# Fitting a nanobody to a helix-and-loop surface of carboxymuconolactone decarboxylase

A surface rich in alanine, glycine and proline poses a chemical problem: it offers few large side chains to enclose, and its exposed backbone must give up water when a partner covers it. The site considered here, on carboxymuconolactone decarboxylase from *Brevundimonas*, mixed such residues with charged ones across helices and loops. The binder was a nanobody (VHH). Every structure described was modelled, and every effect on binding came from calculation rather than experiment.

Target sequence: MPDAERAGRGAAYMATLDPGLEGALRKGMAPIAPDFADMMVEFGYGEMMSRPGLDPKSRQMVTLGALAALGHPVDQLKGHINGALSVGVTPAEIVEALMQVALYAGFPAATNALRVAKRVFADRGVSPLPATGEL

Starting nanobody: QVQLQESGGGVVGPGGSLRLACAFSGRTSNIFIMAWFRQTPGEERDFVAAILWDIGRASYGDFVEGRFTITRDNAKNTVNLQMNFLKPEDTADYYCAAFLSGVPDEPKSYWGQGTQVTVSS

Folding the sequences together gives this model.
């Protein structure tokens, strides 16, 4: 039985990351696995990501590290970099998290993840570096 | 524990406006998101609006179409929903919700009792 409270919580959480995220997920899954979209909204966002034991910024940082280390889920990495910015993770903090991946998954994985972040930052008009470049 | 109290519901004609308020109290320092939902009889709750409490970033459900505005008042522990250009399909019970972070032994969400909005045709 669907958990209406988990679904509501998941929808609110997803909207704070990206207002179009749930709609895109459901549209993409509707022709192949519509109940998988329900699972992602209800369990992924409504239950796991909404757990109060870790703050939202920290959860996004863990997610970025995991996706960067896997290497394959580039679209998911791009989406979660956007989500991290939306919940207040700074571009500089994102770069720090992705650089750290090099220690455990190697420089190629970290470099590829940093390139994804660069594209997201350009699209959002933000920079991980000081505005003037001088310190 | 967070206690929520909605107010401001009522009856209005099409095209009219209402302002809902949600006052909250208790352990409020860990609120991550404040949100508004609505429910009509026999349907699931629909997401209306959310605000990230610390930074004030608002998000809205697609059906809002720019007609509603969620705002916060950190000093008074209130979140408001300004509803403009109301349509008969906006008729519902409106619920305030609080989602917490950083408190391992707390419930994930707290909900108010709801306030009825009726848009007569």
């Amino acid at each position: 039985m669907p958990d209406a409270e988990r679904a509501g919580r998941g929808a609110a959480y997803m909207a704070t990351l990206d207002p179009g995220l749930e709609g895109a997920l459901r549209k993409g899954m509707a022709p192949i696995a519509p109940d998988f979209a329900d699972m992602m909204v209800e369990f992924g966002y409504g239950e796991m990501m909404s757990r109060p034991g870790l703050d939202p910024k920290s959860r996004q940082m863990v997610t970025l590290g995991a996706l960067a280390a896997l290497g394959h889920p580039v679209d998911q990495l791009k989406g979660h970099i956007n989500g991290a910015l939306s919940v207040g993770v700074t571009p500089a903090e994102i770069v720090e998290a992705l650089m750290q991946v090099a220690l455990y998954a190697g420089f190629p994985a970290a470099t590829n993840a940093l390139r994804v972040a660069k594209r997201v930052f350009a699209d959002r008009g933000v920079s991980p570096l000081p505005a003037t470049g001088e310190l | 524990q967070v206690q929520l109290q909605e107010s401001g519901g009522g009856v209005v004609g099409p095209g009219g406006s209402l302002r809902l308020a949600c006052a909250f109290s208790g352990r409020t320092s860990n609120i991550f998101i404040m949100a508004w939902f609505r429910q009509t009889p026999g349907e699931e709750r629909d997401f209306v609006a959310a605000i990230l409490w610390d930074i004030g970033r608002a998000s809205y459900g697609d059906f809002v179409e720019g007609r509603f505005t969620i705002t916060r008042d950190n000093a008074k522990n209130t979140v408001n929903l300004q509803m403009n250009f109301l349509k008969p399909e906006d008729t519902a019970d409106y619920y305030c919700a609080a989602f917490l972070s950083g408190v391992p032994d707390e419930p994930k969400s707290y909900w108010g009792q709801g306030t009825q909005v009726t848009v007569s045709s």

Numbering runs sequentially along each chain and follows no antibody scheme. Target residues are identified as such; all others belong to the nanobody, whose binding loops are CDR1, CDR2 and CDR3. Each trial introduced substitutions into the incumbent, the best design up to that point, and was judged against it.

## Trial 1: F32W+S59V+K108P

Computed binding went up with F32W+S59V+K108P, and this variant became the incumbent. In CDR1, Trp32 lay against target Tyr13 and Pro56, as phenylalanine had. In CDR2, Val59 gave up serine's hydrogen bond to the backbone of target Ala15 but packed against both that residue and target Thr16.

In CDR3, Lys108 had formed a salt bridge with target Glu47 while sitting near the like charge of target Arg51. Proline removed attraction and repulsion together and kept contact with target Arg9. Nonpolar packing may have repaid the lost polar bonds, although no substitution could be credited individually.

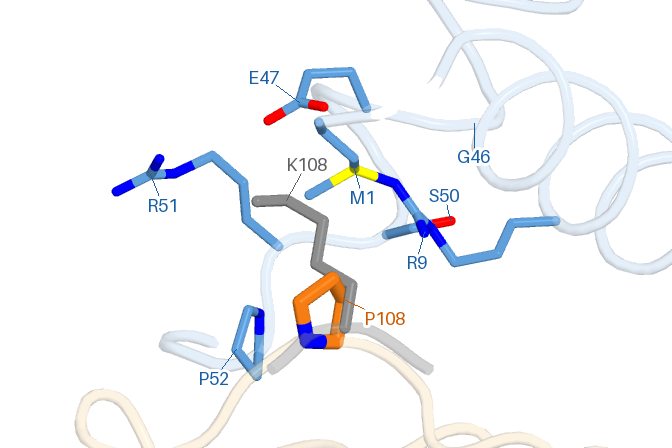
K108P beside target Arg9, Glu47 and Arg51, with the old side chain in gray, the new one in orange and target residues in blue. Each close-up shows one of several predicted models, with close polar atoms joined by dashes; the discussion ignores those that don't recur across predictions.

## Trial 2: L100V+V103N

The CDR3 pair L100V+V103N outperformed the incumbent in silico and was carried forward. Val100, like leucine, only grazed target Ser50 and Pro52. Asn103 retained the main-chain hydrogen bond to target Pro52, which requires no particular side chain. These unchanged contacts did not explain the gain.

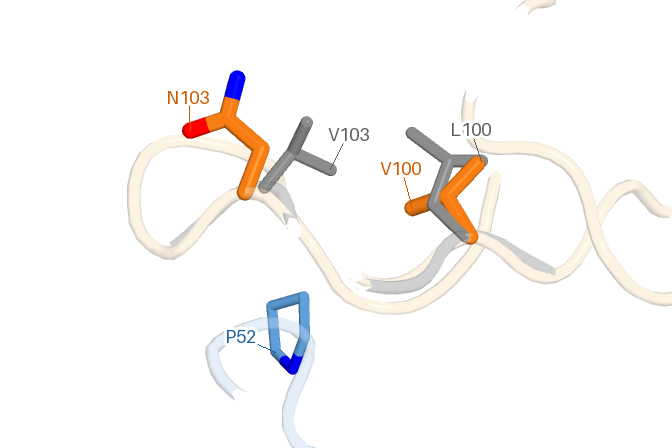
V103N and L100V near target Pro52.

## Trial 3: W32F+N103V

W32F+N103V, which restored two starting residues, was strongly disfavored by the calculation. Phe32 touched target Pro56 but no longer target Tyr13, while Val103 kept its backbone bond. Elsewhere, Pro104 left target Gly53, and Ser109 lost its hydrogen bond to target Arg9. Such scattered losses suggested a shift in how the nanobody sat, which either reversion could have caused.

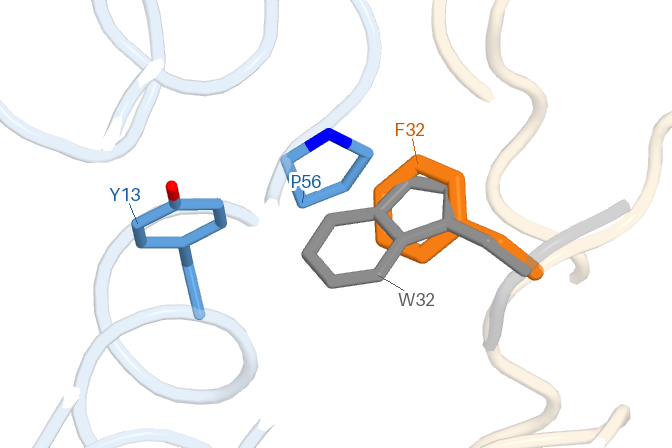
W32F with target Tyr13 and Pro56.

## Trial 4: R57L+P108G

With R57L+P108G, computed binding went down sharply. In the incumbent, Arg57 of CDR2 donated a hydrogen bond to the backbone of target Thr16, and Pro108 rested on target Met1 and Arg9. The variant could not be placed reliably, so its contacts were unknown. Leucine's side chain cannot donate that bond, and glycine loosens a backbone that proline restrains; either might have mattered.

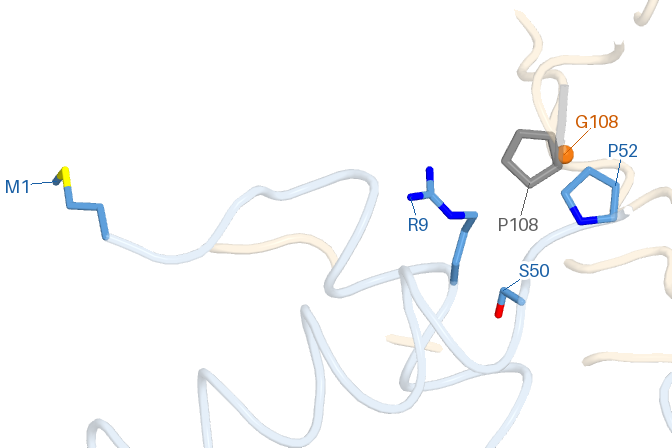
P108G with target Met1, Arg9, Ser50 and Pro52.

## Trial 5: I33T+S101N

I33T+S101N underperformed by a wide margin in silico. Ile33 in CDR1 had packed against target Thr16, which the smaller, more polar threonine scarcely reached. In CDR3, Asn101 kept serine's contact with target Pro56 and added target Pro52 and Asp55. The broader reach either failed to offset the lost packing or carried its own cost, perhaps that of stripping water from an amide.

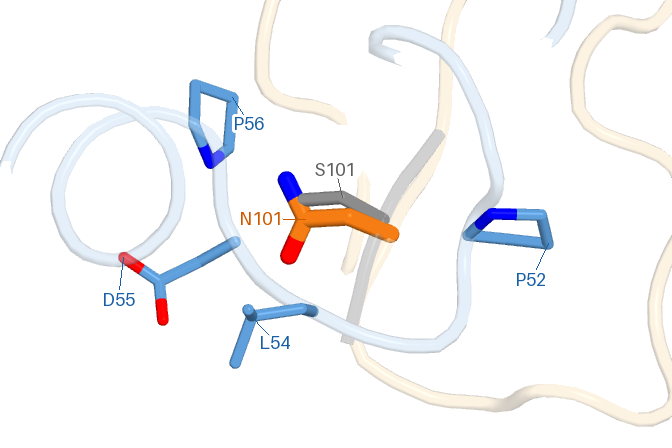
S101N among target Pro52, Leu54, Asp55 and Pro56.

## Trial 6: L52V+I55Y

The calculation heavily disfavored the CDR2 pair L52V+I55Y. Leu52 had spanned target Thr16 and Val87, whereas the shorter valine reached only the threonine. Tyr55 settled against target Ser86, in a region that isoleucine had merely brushed. Losing the hydrophobic contact with target Val87 was a plausible cause, though the bulk of tyrosine could not be excluded.

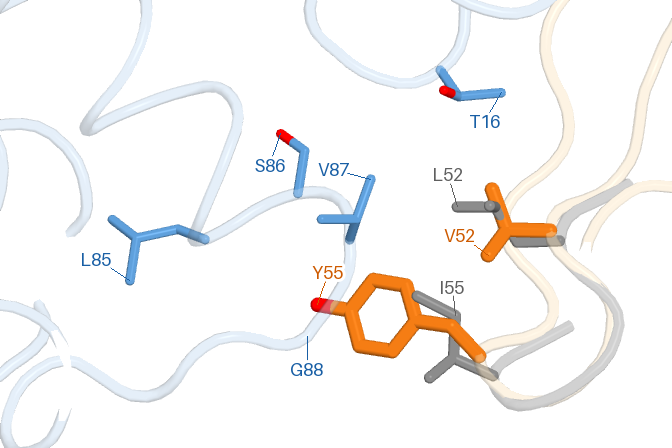
I55Y and L52V near target Thr16, Ser86 and Val87.

## Trial 7: R57Q+G102T+P104I

R57Q+G102T+P104I sent computed binding steeply down, and no dependable model of the complex emerged. In the incumbent's CDR3, Gly102 had bonded backbone to backbone with target Pro52, and Pro104 had lain against target Gly53. Branched residues prefer different backbone shapes from glycine and proline, so the loop may have been distorted. Glutamine also removed the charge at position 57.

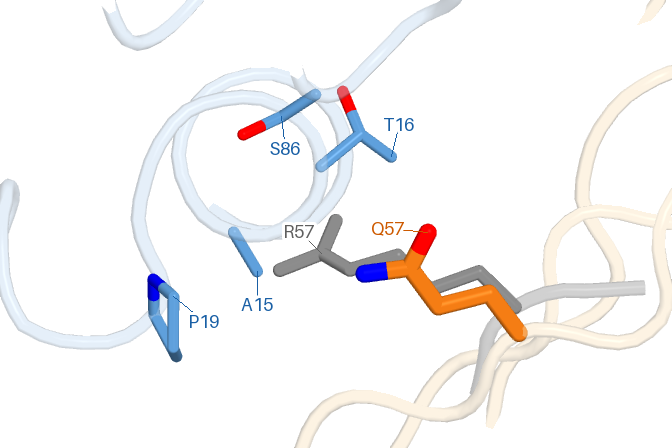
R57Q with target Ala15, Thr16, Pro19 and Ser86.

## Trial 8: W32F+P108Y

The variant carrying W32F+P108Y underperformed the incumbent in silico. This time Phe32 retained both target Tyr13 and Pro56. Tyr108 lost target Met1 but spread over target Arg9, Glu47, Ser50, Arg51 and Pro52, hydrogen-bonding to target Glu47 and Arg51. Its neighbor Ser109 lost the bond to target Arg9. The added contacts may not have repaid the loss of proline's rigidity or tryptophan's larger ring.

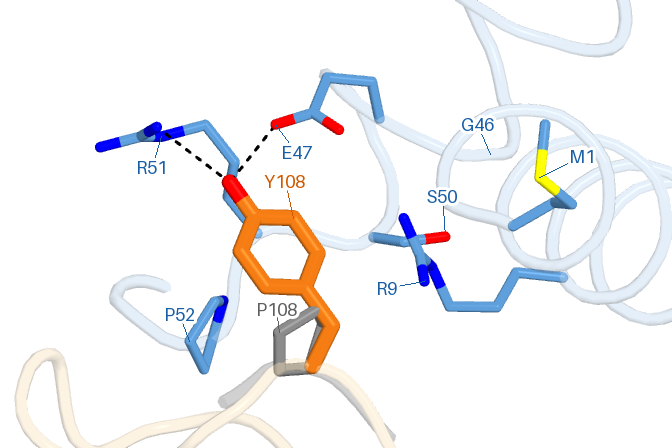
P108Y with target Arg9, Glu47, Ser50, Arg51 and Pro52.

## Trial 9: R57N+P107M+P108L

R57N+P107M+P108L was strongly disfavored by the calculation, which left the binding orientation unresolved. Pro107 had only skimmed target Pro52, but replacing it together with Pro108 probably made CDR3 more flexible. Asparagine, meanwhile, lacked the charge and length of the arginine that had reached target Thr16. These effects could not be separated.

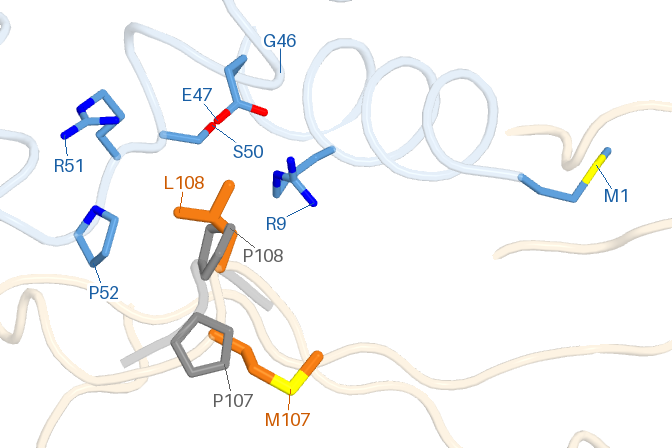
P108L and P107M with target Met1, Arg9, Glu47 and Pro52.

## Trial 10: R57K

Computed binding was essentially unchanged by R57K, and the incumbent stayed in place. Lysine lost arginine's hydrogen bond and made only glancing contact with target Thr16 and Ser86. Ile33 also slipped from target Thr16, and Pro108 from target Met1. The hydrogen bond therefore appeared dispensable, at least when a long, positively charged side chain remained.

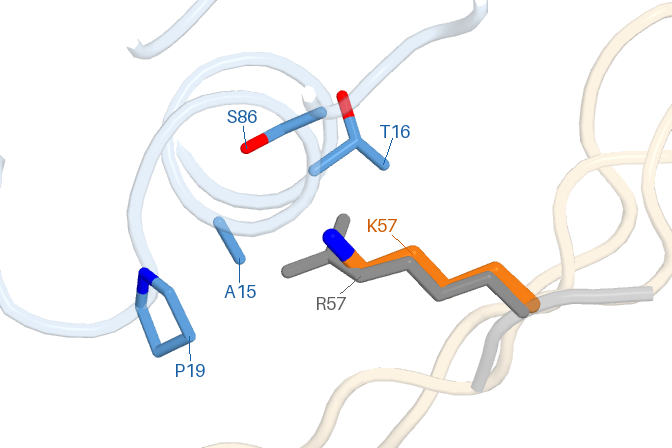
R57K near target Thr16 and Ser86.

## Trial 11: L52T+G102F+P104L

In silico, L52T+G102F+P104L greatly underperformed, yielding no trustworthy bound arrangement. Threonine shortened the side chain that had bridged target Thr16 and Val87 and made it polar. Phenylalanine and leucine added bulk where CDR3 had run close to target Pro52 and Gly53. Lost packing and a crowded loop were both possible explanations.

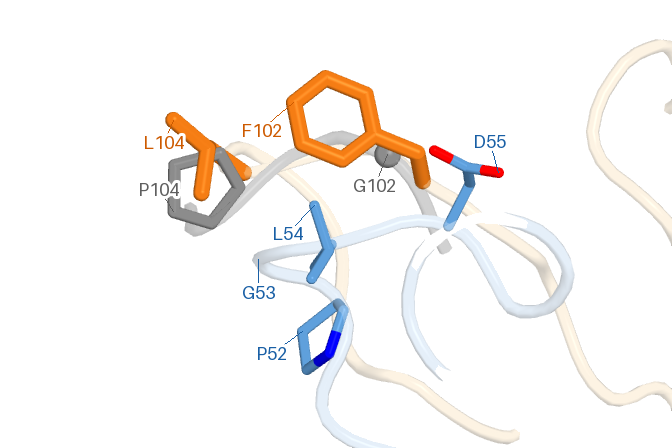
G102F and P104L with target Pro52, Gly53, Leu54 and Asp55.

## Trial 12: R57E

The charge reversal R57E drove computed binding far down. Glu57 lost the bond to target Thr16 and found no stable partner, while Ser101 parted from target Pro56 and Pro108 from target Met1. Because lysine had lost the same bond without penalty, charge seemed the likelier cause. Backbone carbonyl oxygens, such as that of target Thr16, generally suit a nearby cation better than a carboxylate.

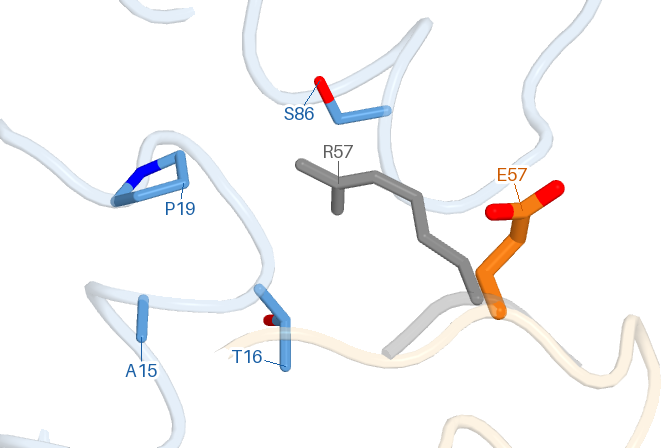
R57E with target Ala15, Thr16, Pro19 and Ser86.

## Trial 13: I33P+L52A+S101N

The calculation disfavored I33P+L52A+S101N by a large margin and could not seat the variant with confidence. Ile33 and Leu52 had both supplied hydrocarbon surface around target Thr16. Alanine removed much of it, and proline may have bent CDR1. As in trial 5, S101N accompanied a substitution at position 33, so its own effect remained unknown.

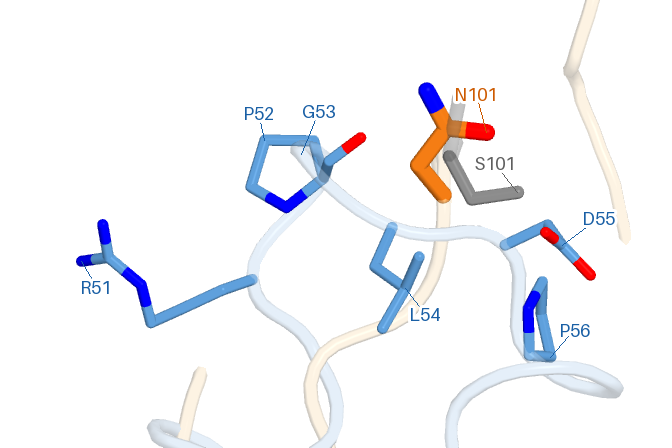
S101N near target Pro52, Asp55 and Pro56, with the variant superimposed on the earlier design's pose.

## Trial 14: P107W

On its own, P107W markedly underperformed in silico. Proline had been at the fringe of target Pro52, and tryptophan made no persistent target contact. Pro108 lost target Met1, but that had also happened with R57K at no cost. Contacts thus explained little; the proline may have served to shape CDR3, or the indole may have been hard to accommodate.

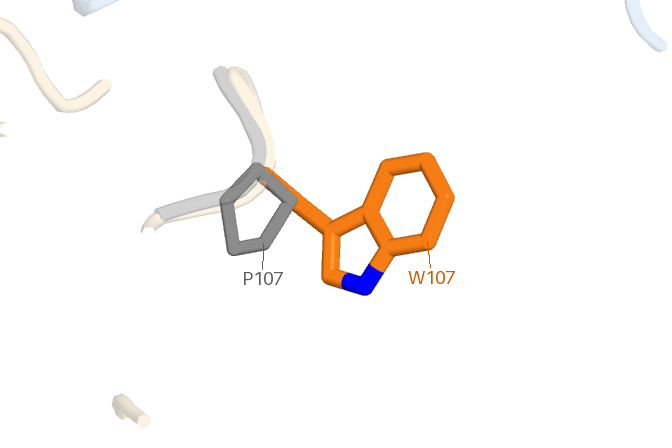
P107W, with no target residue near enough to be drawn.

## Trial 15: F99T+S109E

Computed binding went down substantially with the CDR3 pair F99T+S109E, and the geometry of the complex became uncertain. Phe99 had covered target Arg9 and Ala12, and Ser109 had hydrogen-bonded to the same arginine. Glutamate could in principle pair with that charge, but no net benefit appeared. Removing the aromatic face may have cost more, or glutamate may itself have fitted poorly.

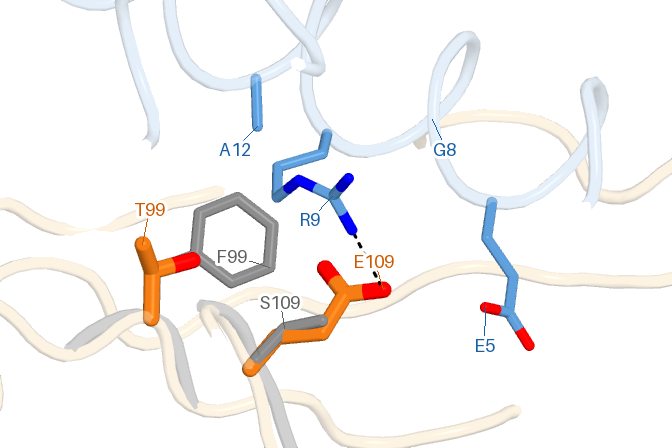
S109E and F99T with target Glu5, Gly8, Arg9 and Ala12.

## Trial 16: W32M

The single substitution W32M was heavily disfavored by the calculation, and no credible binding mode was found. Tryptophan had presented a broad, rigid face to target Tyr13 and Pro56, whose rings are both good partners for aromatic groups. Methionine is nonpolar but narrow and flexible, which suggested that hydrophobicity alone was insufficient here.

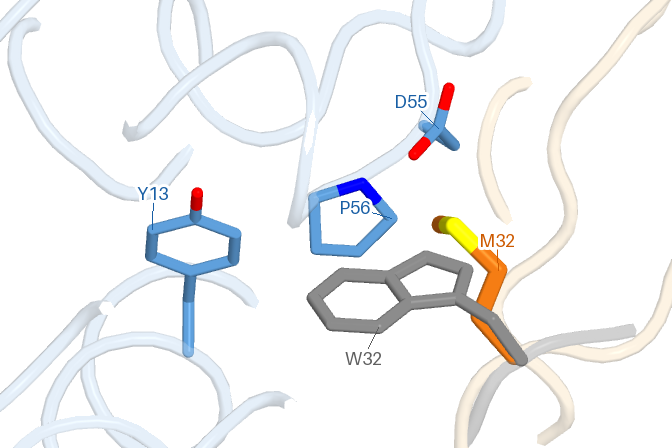
W32M with target Tyr13, Asp55 and Pro56.

## Trial 17: G102L+E106W+P108F

G102L+E106W+P108F, all in CDR3, underperformed severely in silico. Leu102 preserved the backbone bond to target Pro52 and gained target Leu54 and Asp55. Trp106, like glutamate, hardly met the target. Phe108 covered the patch that tyrosine had reached in trial 8, while Pro104 lost target Gly53. The added bulk may have displaced the loop or buried target charges without polar partners.

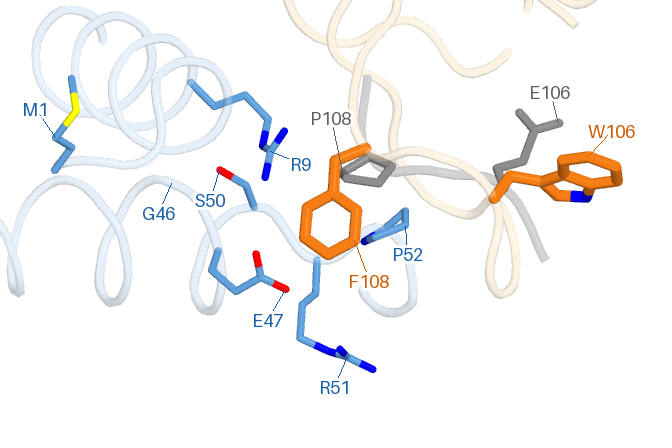
P108F and E106W with target Arg9, Glu47, Arg51 and Pro52.

## Trial 18: I33L

I33L was favored by the calculation and became the incumbent. Leucine packed against target Thr16, as its isomer had. Ser101 moved from target Pro56 to target Pro52, Pro108 lost target Met1, and Ser109 lost its hydrogen bond to target Arg9. Moving the side-chain branch away from the backbone may have allowed a better fit, although the contacts did not establish why.

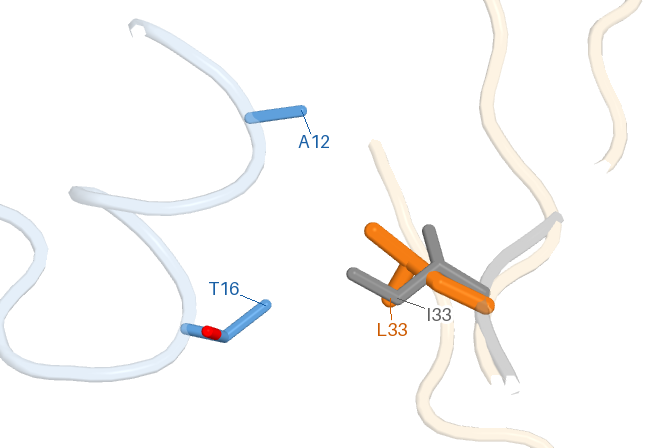
I33L beside target Ala12 and Thr16.

## The final design

The best design overall carried F32W+I33L+S59V+L100V+V103N+K108P, from trials 1, 2 and 18. It far outperformed the starting nanobody in silico, and its interface was predicted with confidence.

Final nanobody: QVQLQESGGGVVGPGGSLRLACAFSGRTSNIWLMAWFRQTPGEERDFVAAILWDIGRAVYGDFVEGRFTITRDNAKNTVNLQMNFLKPEDTADYYCAAFVSGNPDEPPSYWGQGTQVTVSS

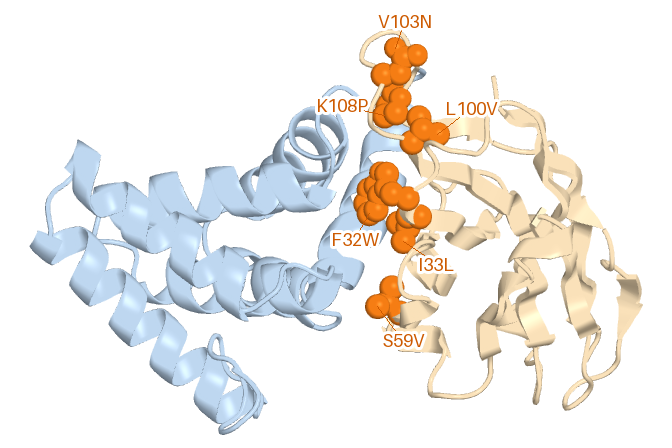
The whole final complex, with the target in pale blue, the nanobody in pale orange and side chains that differ from the start as orange spheres.

## What the predictions favored at this site

The predictions favored aromatic and aliphatic side chains over the target's helices. Trp32 met target Tyr13 and Pro56, and Phe99 covered target Arg9 and Ala12. Leu33, Leu52 and Val59 gathered around target Thr16, with Leu52 also reaching target Val87. Single substitutions supported tryptophan over methionine at position 32 and leucine over isoleucine at position 33. Framework residues Phe37, Phe47 and Trp111 added packing but were never varied.

At position 57, the calculation preferred a positive charge to a negative one. Arginine ultimately bonded to the backbones of target Thr16 and Ser86, although lysine had served about equally well when tried.

Along the target's loop, the favored CDR3 used compact side chains, backbone bonds from Gly102 and Asn103 to target Pro52, and prolines at positions 104, 107 and 108. The predictions argued against replacing that glycine or those prolines, and against shrinking the hydrophobic residues at positions 33, 52 and 99, though among these changes only P107W was tested alone. Variants that gained contacts through bulky CDR3 side chains still had weaker computed binding.